# Tuning a minibinder against a putative Clostridium transcriptional regulator

The target, a putative transcriptional regulator from Clostridium: MAKINKTKYALLGVLSIMSGSGYDIKKFCDSSIGYFWNENYGHIYPMLQRLEDEELITKEVKQTEGRPAKNIYSITQKGRDQLQEWLMLPMEYEPKRSEFLLRIFLSKDIPIEVMKEKIKKVKEKCEEELKQYSEIENILSTKLQNVDKKSTILYLSTVNYGVKMEEAQIKWCEEILKKLEEV

The starting binder: SKADELIKQLIDLLRELLDFLKRNKNAQPASPLVFLAASAANDVKDFASPELMEEFRRALEKVQDQFEENRRQ

Modelled complex:
Amino acid sequence: MAKINKTKYALLGVLSIMSGSGYDIKKFCDSSIGYFWNENYGHIYPMLQRLEDEELITKEVKQTEGRPAKNIYSITQKGRDQLQEWLMLPMEYEPKRSEFLLRIFLSKDIPIEVMKEKIKKVKEKCEEELKQYSEIENILSTKLQNVDKKSTILYLSTVNYGVKMEEAQIKWCEEILKKLEEV
Amino acid sequence: SKADELIKQLIDLLRELLDFLKRNKNAQPASPLVFLAASAANDVKDFASPELMEEFRRALEKVQDQFEENRRQ
Repeated sequence: MAKINKTKYALLGVLSIMSGSGYDIKKFCDSSIGYFWNENYGHIYPMLQRLEDEELITKEVKQTEGRPAKNIYSITQKGRDQLQEWLMLPMEYEPKRSEFLLRIFLSKDIPIEVMKEKIKKVKEKCEEELKQYSEIENILSTKLQNVDKKSTILYLSTVNYGVKMEEAQIKWCEEILKKLEEV
Repeated sequence: SKADELIKQLIDLLRELLDFLKRNKNAQPASPLVFLAASAANDVKDFASPELMEEFRRALEKVQDQFEENRRQ
């Protein structure tokens, strides 16, 4: 899958601001980029080995006397340079997969009231997510007067992308529910 | 110092984010704020007091633990 190549750059991005074990890296990914980028140990550990082989990261073995060693990974300057080079390249577009759209498409023989109820649940979830986004934007706007403006805009924009997508999906749900009432 | 002032601001951000995560179990939309705080702190770490950097580290760890707790459900 094309996503495997992008794991390299997600890991380099995380390691540009922290160092740690594969566990620490996974924990940081989940709590920092997990909103839009999901990683798992099955992708992380093989990629760490590849990145070390390419000298984009270093591995330091930490030992406690008489105990198994623990690997601590850190980015190198070569790794930072390669991340920067990748960020300057044109973006590759990936085909989208949507279980929601696939289910809608295949539902010819599903009772219409079951379809309506599922679409209503999707709409309700989107409305709940919008409430949370507003609170996040408020926290950021009240707490970060002294942080670099470019960085603030970039990070807020990933949240705002979520706002716009939820709003569009709510509108879509309303439109399809209206059309289904005509059946 | 300016670095110390920034770290204090980031600690305040993380504490408010922790309160938000305790109230909201679907936490993923908040994760970009964690990256912002960690990145900003990393930029000034060598110029901020060690005591403030340790306080920042503890605040960050609490947020990360709360993300994990919310997922375990």

Nothing here was measured: every structure and outcome is a computed prediction.

Step 1. Provided P29Q and E61Q are present, the binder's predicted hold on the target tightens. In helix 2, Gln29 keeps the proline's contacts with target Tyr35 and Tyr133, reaches Ile136, and hydrogen-bonds to Glu129 and Gln132, which proline cannot do. In helix 3, Gln61 only grazes target Lys27, so Gln29 seems the likelier contributor. Both carry forward into the parent sequence, the best design so far.

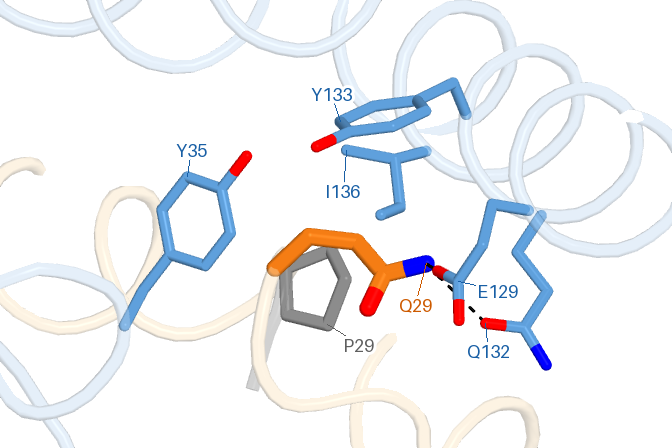
P29Q among target Tyr35, Glu129, Gln132, Tyr133 and Ile136, with the old side chain gray, the new one orange and the target's residues blue. Only one of the repeated predictions is pictured each time, with dashes for its possible hydrogen bonds; the text follows the consensus of the predictions, so the two can differ.

Step 2. Per the model, binding after F35V moves sharply downward from the parent sequence. Phe35, in binder helix 2, nestles among target Ile17, Phe28, Ser32, Ile33 and Tyr155. Valine reaches only Ser32 and Tyr155, probably leaving this largely hydrophobic pocket underfilled. Phe35 stays.

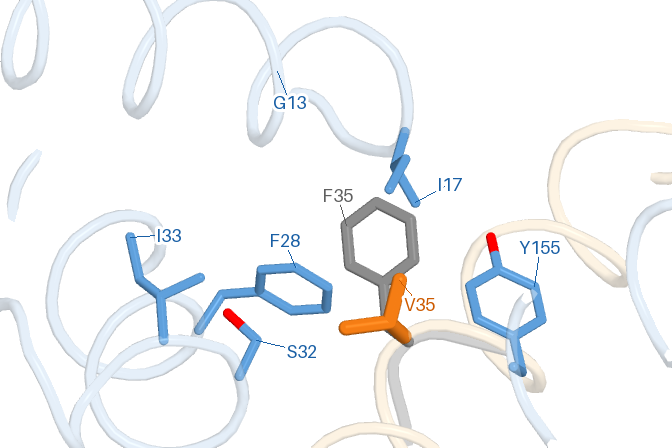
F35V with target Ile17, Phe28, Ser32, Ile33 and Tyr155.

Step 3. Our calculations indicate that Q9E, L13I and E68Q together disfavor complex formation. In helix 1, Glu9 still hydrogen-bonds to target Asn146, and Ile13 keeps leucine's contacts with Lys143 and Leu144. In helix 3, neutral Gln68 gives up a salt bridge to target Lys27, one plausible cost. The set is dropped.

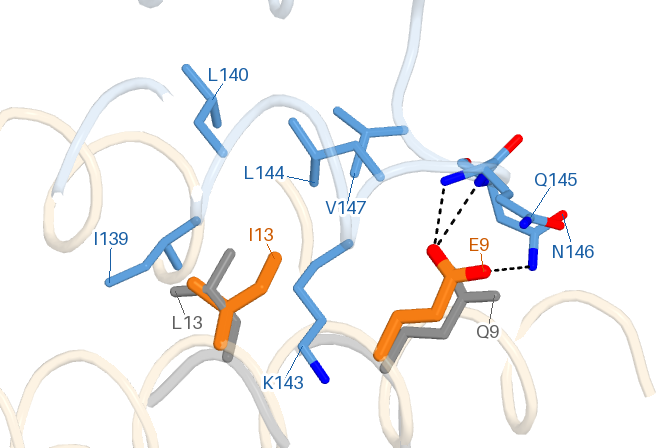
Q9E and L13I beside target Lys143, Leu144, Gln145 and Asn146.

Step 4. N24F, A27G and Q64M on the target: probable improvement. In the binder's loop, Phe24 trades a hydrogen bond to target Glu135 for packing against Gln132 and Glu135, while position 27 still just brushes Gln132. In helix 3, Met64 keeps target Lys27 and Ser31 and adds Phe28, a natural partner for methionine. Extra nonpolar contact may explain the gain, and all three join the parent sequence.

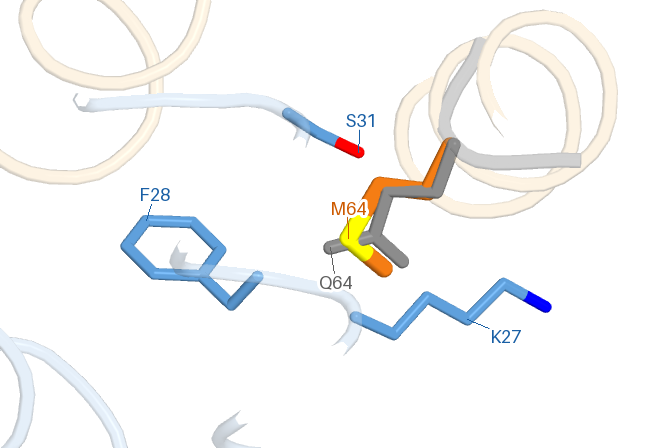
Q64M against target Lys27, Phe28 and Ser31.

Step 5. Applied to the parent sequence, L17I, F20I and Q29K are predicted to disfavor binding. In helix 1, Ile17 loses leucine's light touch on target Ile139. Phe20 spanned target Gln132, Glu135, Ile136 and Ile139, but Ile20 meets only Ile139. Lys29 replaces glutamine's hydrogen bonds with a salt bridge to target Glu129, apparently too little compensation. None is kept.

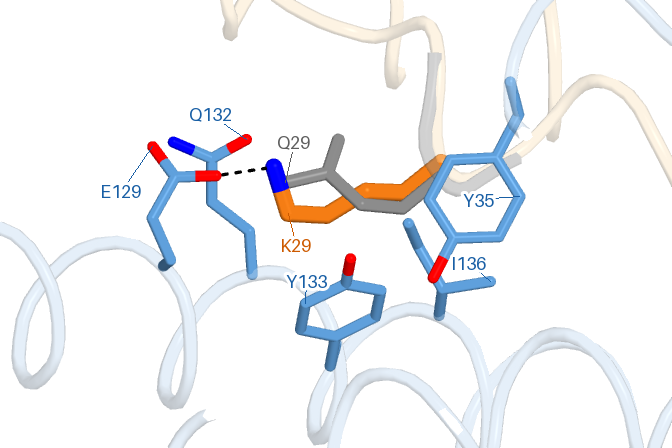
Q29K with target Tyr35, Glu129, Gln132, Tyr133 and Ile136.

Step 6. Provided L6G, F20E and F24Y come together, the binder's predicted grip holds about steady. Gly6, in helix 1, nearly loses target Asn146, Glu20 swaps the ring's packing for a like charge near target Glu135, and Tyr24 makes no lasting contact. Binder Gln28 and Ala30 gain contacts, but these hardly explain why the losses cost so little. The parent sequence stands.

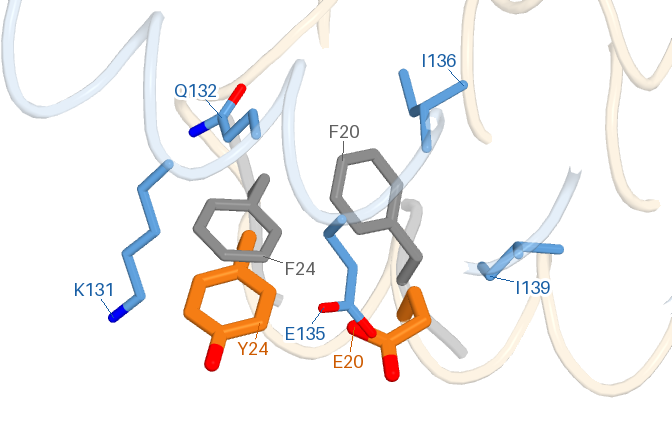
F20E and F24Y near target Gln132, Glu135, Ile136 and Ile139.

Step 7. Per the model, F20L, Q29N and S39F send binding steeply downward. Leu20 loses target Ile136 and Ile139. The shorter Asn29 still makes hydrogen bonds but no longer reaches target Tyr35 or Ile136. In helix 2, Phe39 keeps target Ile17 but forfeits serine's hydrogen bond to Tyr155. Any of these could matter, and all are discarded.

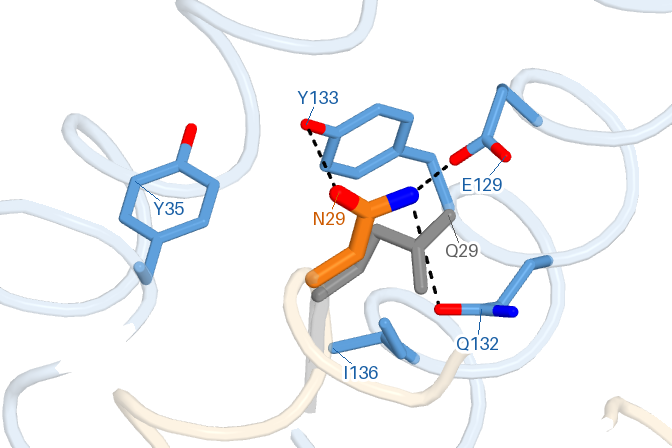
Q29N with target Tyr35, Glu129, Gln132, Tyr133 and Ile136.

Step 8. Our calculations indicate that L13R with V34E strongly disfavors complex formation. Leu13 lay against target Leu144, and Val34, in helix 2, against target Ser31 and Ser32. The variant cannot be placed reliably, so its contacts are unknown. Burying charges where nonpolar side chains sat may be the problem, and neither is kept.

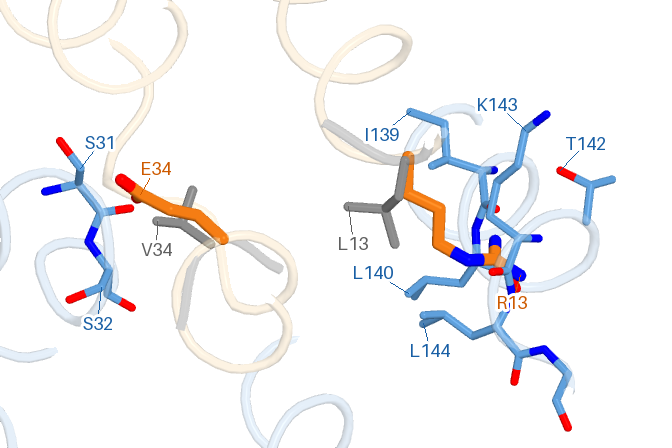
V34E and L13R laid onto the earlier design's pose, near target Ser31, Ser32, Lys143 and Leu144.

Step 9. N42H on the target: probably a wash. This helix 2 position rests against target Ile17 as either asparagine or histidine, so the ring appears to add little. Asn42 remains.

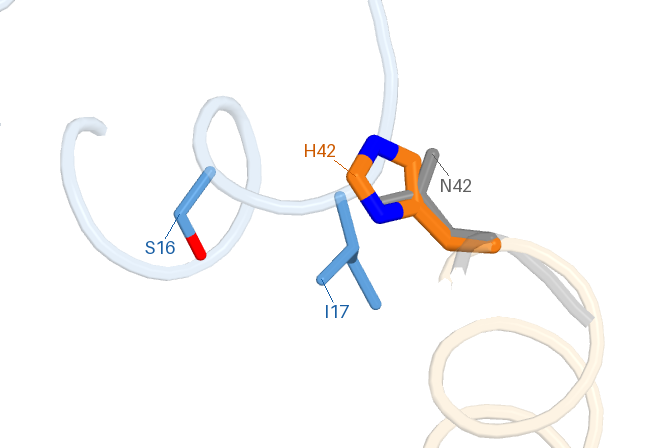
N42H beside target Ser16 and Ile17.

Step 10. Applied to the parent sequence, S39N and D65E are expected to weaken binding. Asn39 keeps target Ile17 and the hydrogen bond to Tyr155, but loses serine's packing against that tyrosine. In helix 3, Glu65 loses aspartate's salt bridge to target Lys27 despite having the same charge, suggesting that length matters too. Both are dropped.

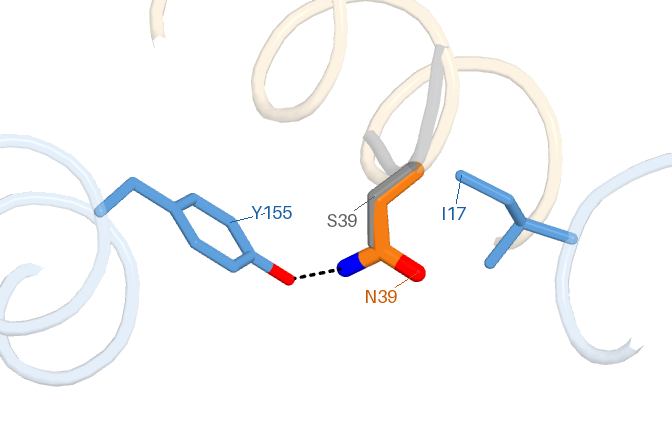
S39N with target Ile17 and Tyr155.

Step 11. Provided S31G is present, the modelled hold tightens. Binder Ser31, in helix 2, pressed against target Ser31 and Ser32 and hydrogen-bonded to the backbone of target Tyr35. Glycine loses that bond and only skims the serines, so its own contacts don't explain the gain. Removing the side chain may let the binder settle differently: its Leu17 now meets target Ile139, and its Gln28 meets Tyr35. Gly31 enters the parent sequence.

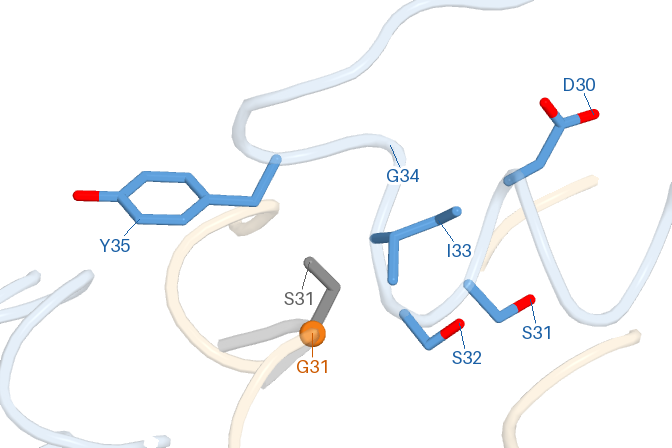
S31G facing target Ser31, Ser32, Gly34 and Tyr35.

Step 12. Per the model, binding after L10Q, F20V and M64A falls far below the parent sequence. In helix 1, Gln10 loses a faint contact with target Val147. Val20 retains only target Ile139, and Ala64 only Lys27. Shrinking side chains on two separate patches plausibly removes too much packing, and the set is rejected.

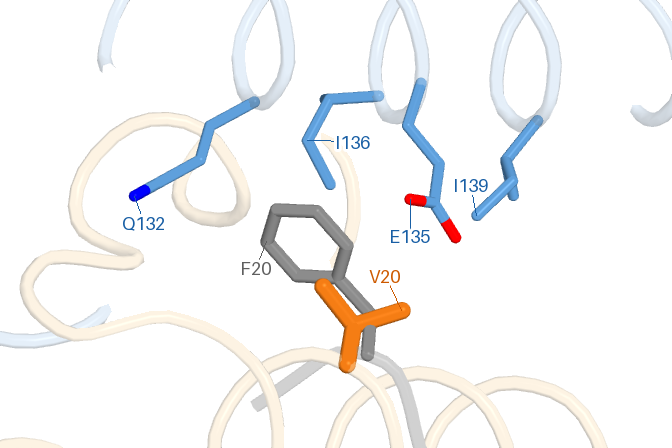
F20V with target Gln132, Glu135, Ile136 and Ile139.

Step 13. Our calculations indicate that N42H, now alongside Gly31, is about neutral toward complex formation. Histidine again just takes over asparagine's contact with target Ile17, and the parent sequence is unchanged.

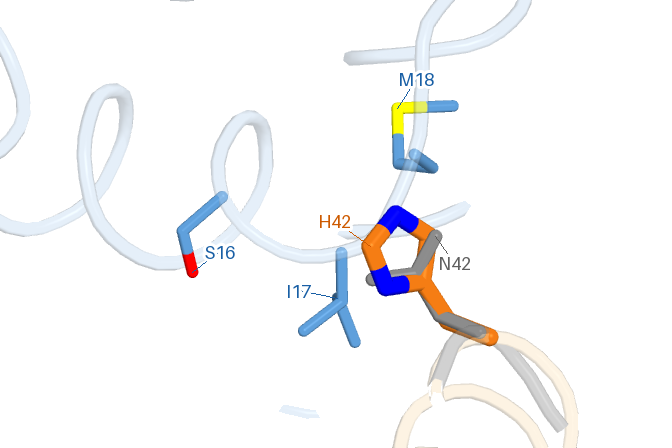
N42H near target Ser16, Ile17 and Met18.

Step 14. Q9D, F20Q and Q29E on the target: probable severe impairment. Asp9 gains a hydrogen bond to target Asn146, but Gln20 only grazes the patch that phenylalanine covered. Glu29 loses glutamine's hydrogen bonds and brings a negative charge close to target Glu129, where repulsion may add to the damage. None carries forward.

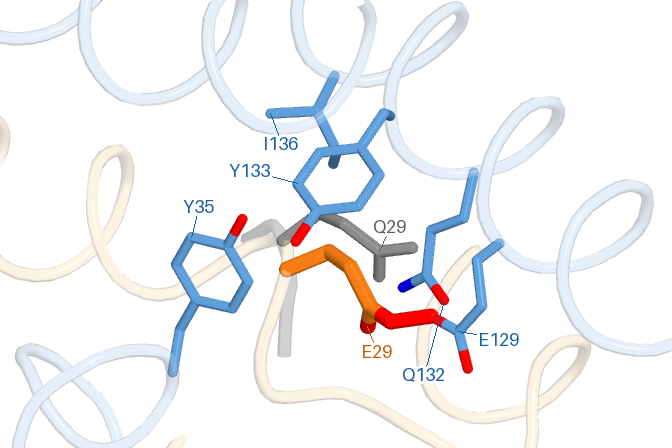
Q29E with target Tyr35, Glu129, Gln132, Tyr133 and Ile136.

Step 15. Applied to the parent sequence, D12E, E16D and N42H are predicted to be roughly binding-neutral. In helix 1, position 12 stays clear of the target, while Asp16 keeps target Ile139 but loses the salt bridge to Lys143. His42 adds a hydrogen bond to the backbone of target Ile17. These effects may cancel, or each may be small. The parent sequence stays.

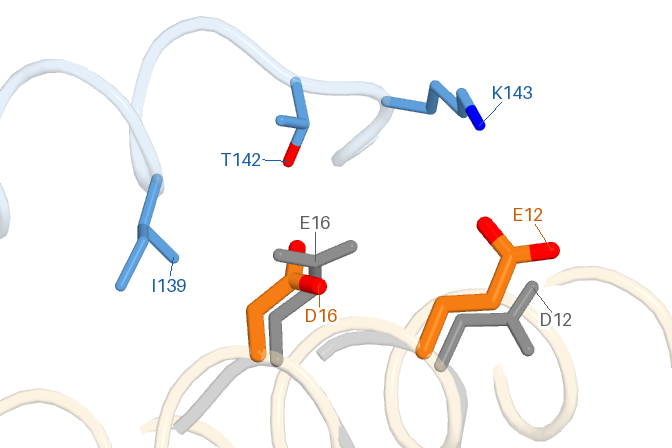
E16D and D12E near target Ile139, Thr142 and Lys143.

Step 16. Provided L10Y and F67S are present, the computed hold loosens. Tyr10 brushes target Val147 as leucine did, and Ser67, in helix 3, still meets target Ser31. Binder Leu17 slips off target Ile139, but the contacts offer no clear explanation. Both mutations are dropped.

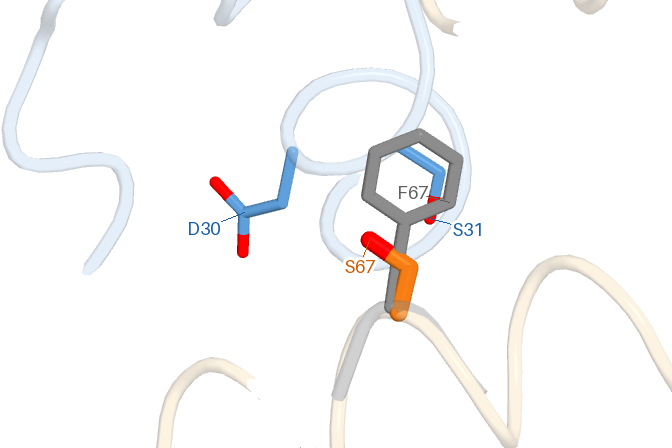
F67S beside target Asp30 and Ser31.

Step 17. Per the model, binding moves downward after R23Q, Q28H and L36E. Gln23, in helix 1, loses arginine's salt bridge to target Glu135. In helix 2, His28 keeps target Tyr35 and adds a hydrogen bond to Glu129. Glu36 hydrogen-bonds to target Thr152, but loses Val147 and puts a charge against Leu144 and Tyr155, which probably suit leucine better. None is kept.

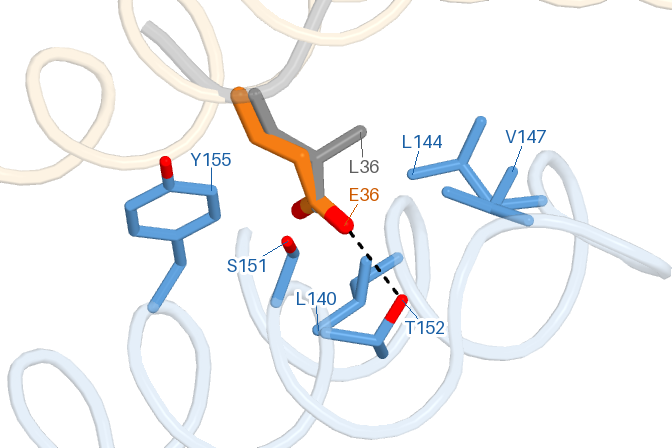
L36E among target Leu144, Val147, Thr152 and Tyr155.

The best design overall comes from step 11 and carries N24F, A27G, P29Q, S31G, E61Q and Q64M. It is predicted to bind far better than the starting binder, with a confidently modelled interface.

Its sequence: SKADELIKQLIDLLRELLDFLKRFKNGQQAGPLVFLAASAANDVKDFASPELMEEFRRALQKVMDQFEENRRQ

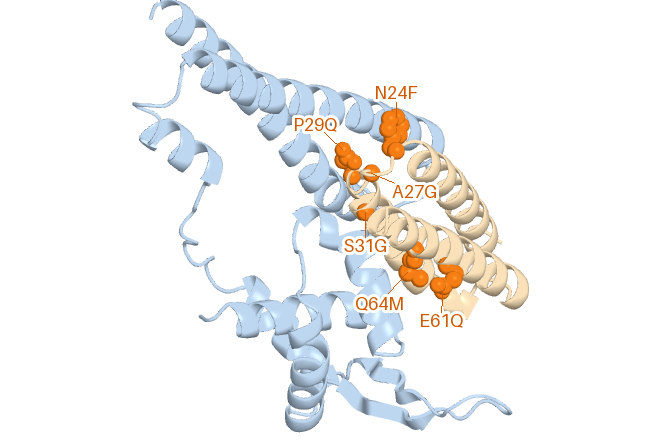
The final complex, with the target pale blue, the binder pale orange and the side chains that differ from the start as orange spheres.

So what does this target want? The clearest preferences in the predictions come from single mutations in binder helix 2: a large aromatic at position 35, filling the pocket around target Ile17, Phe28, Ile33 and Tyr155, and glycine over serine at 31. Position 42 accepts asparagine or histidine.

The rest is inferred from grouped mutations. The predictions favor nonpolar contact from binder Phe24 at target Gln132 and Glu135, Met64 at Phe28, and Leu36 at Leu144 and Val147. Binder Phe20 looks worth keeping over target Ile136 and Ile139, although one set containing Glu20 breaks even. On the polar side, they favor binder Gln29 hydrogen-bonding to target Glu129 and Gln132, a small serine at 39, Arg23 paired with target Glu135, and Asp65 and Glu68 paired with target Lys27.

They weigh against shrinking binder Phe35 or Met64, charging positions 13 and 34 together, and placing an acid at 29 or 36. A new hydrogen bond or salt bridge is no guarantee either: several variants gain one and are still predicted to bind less well.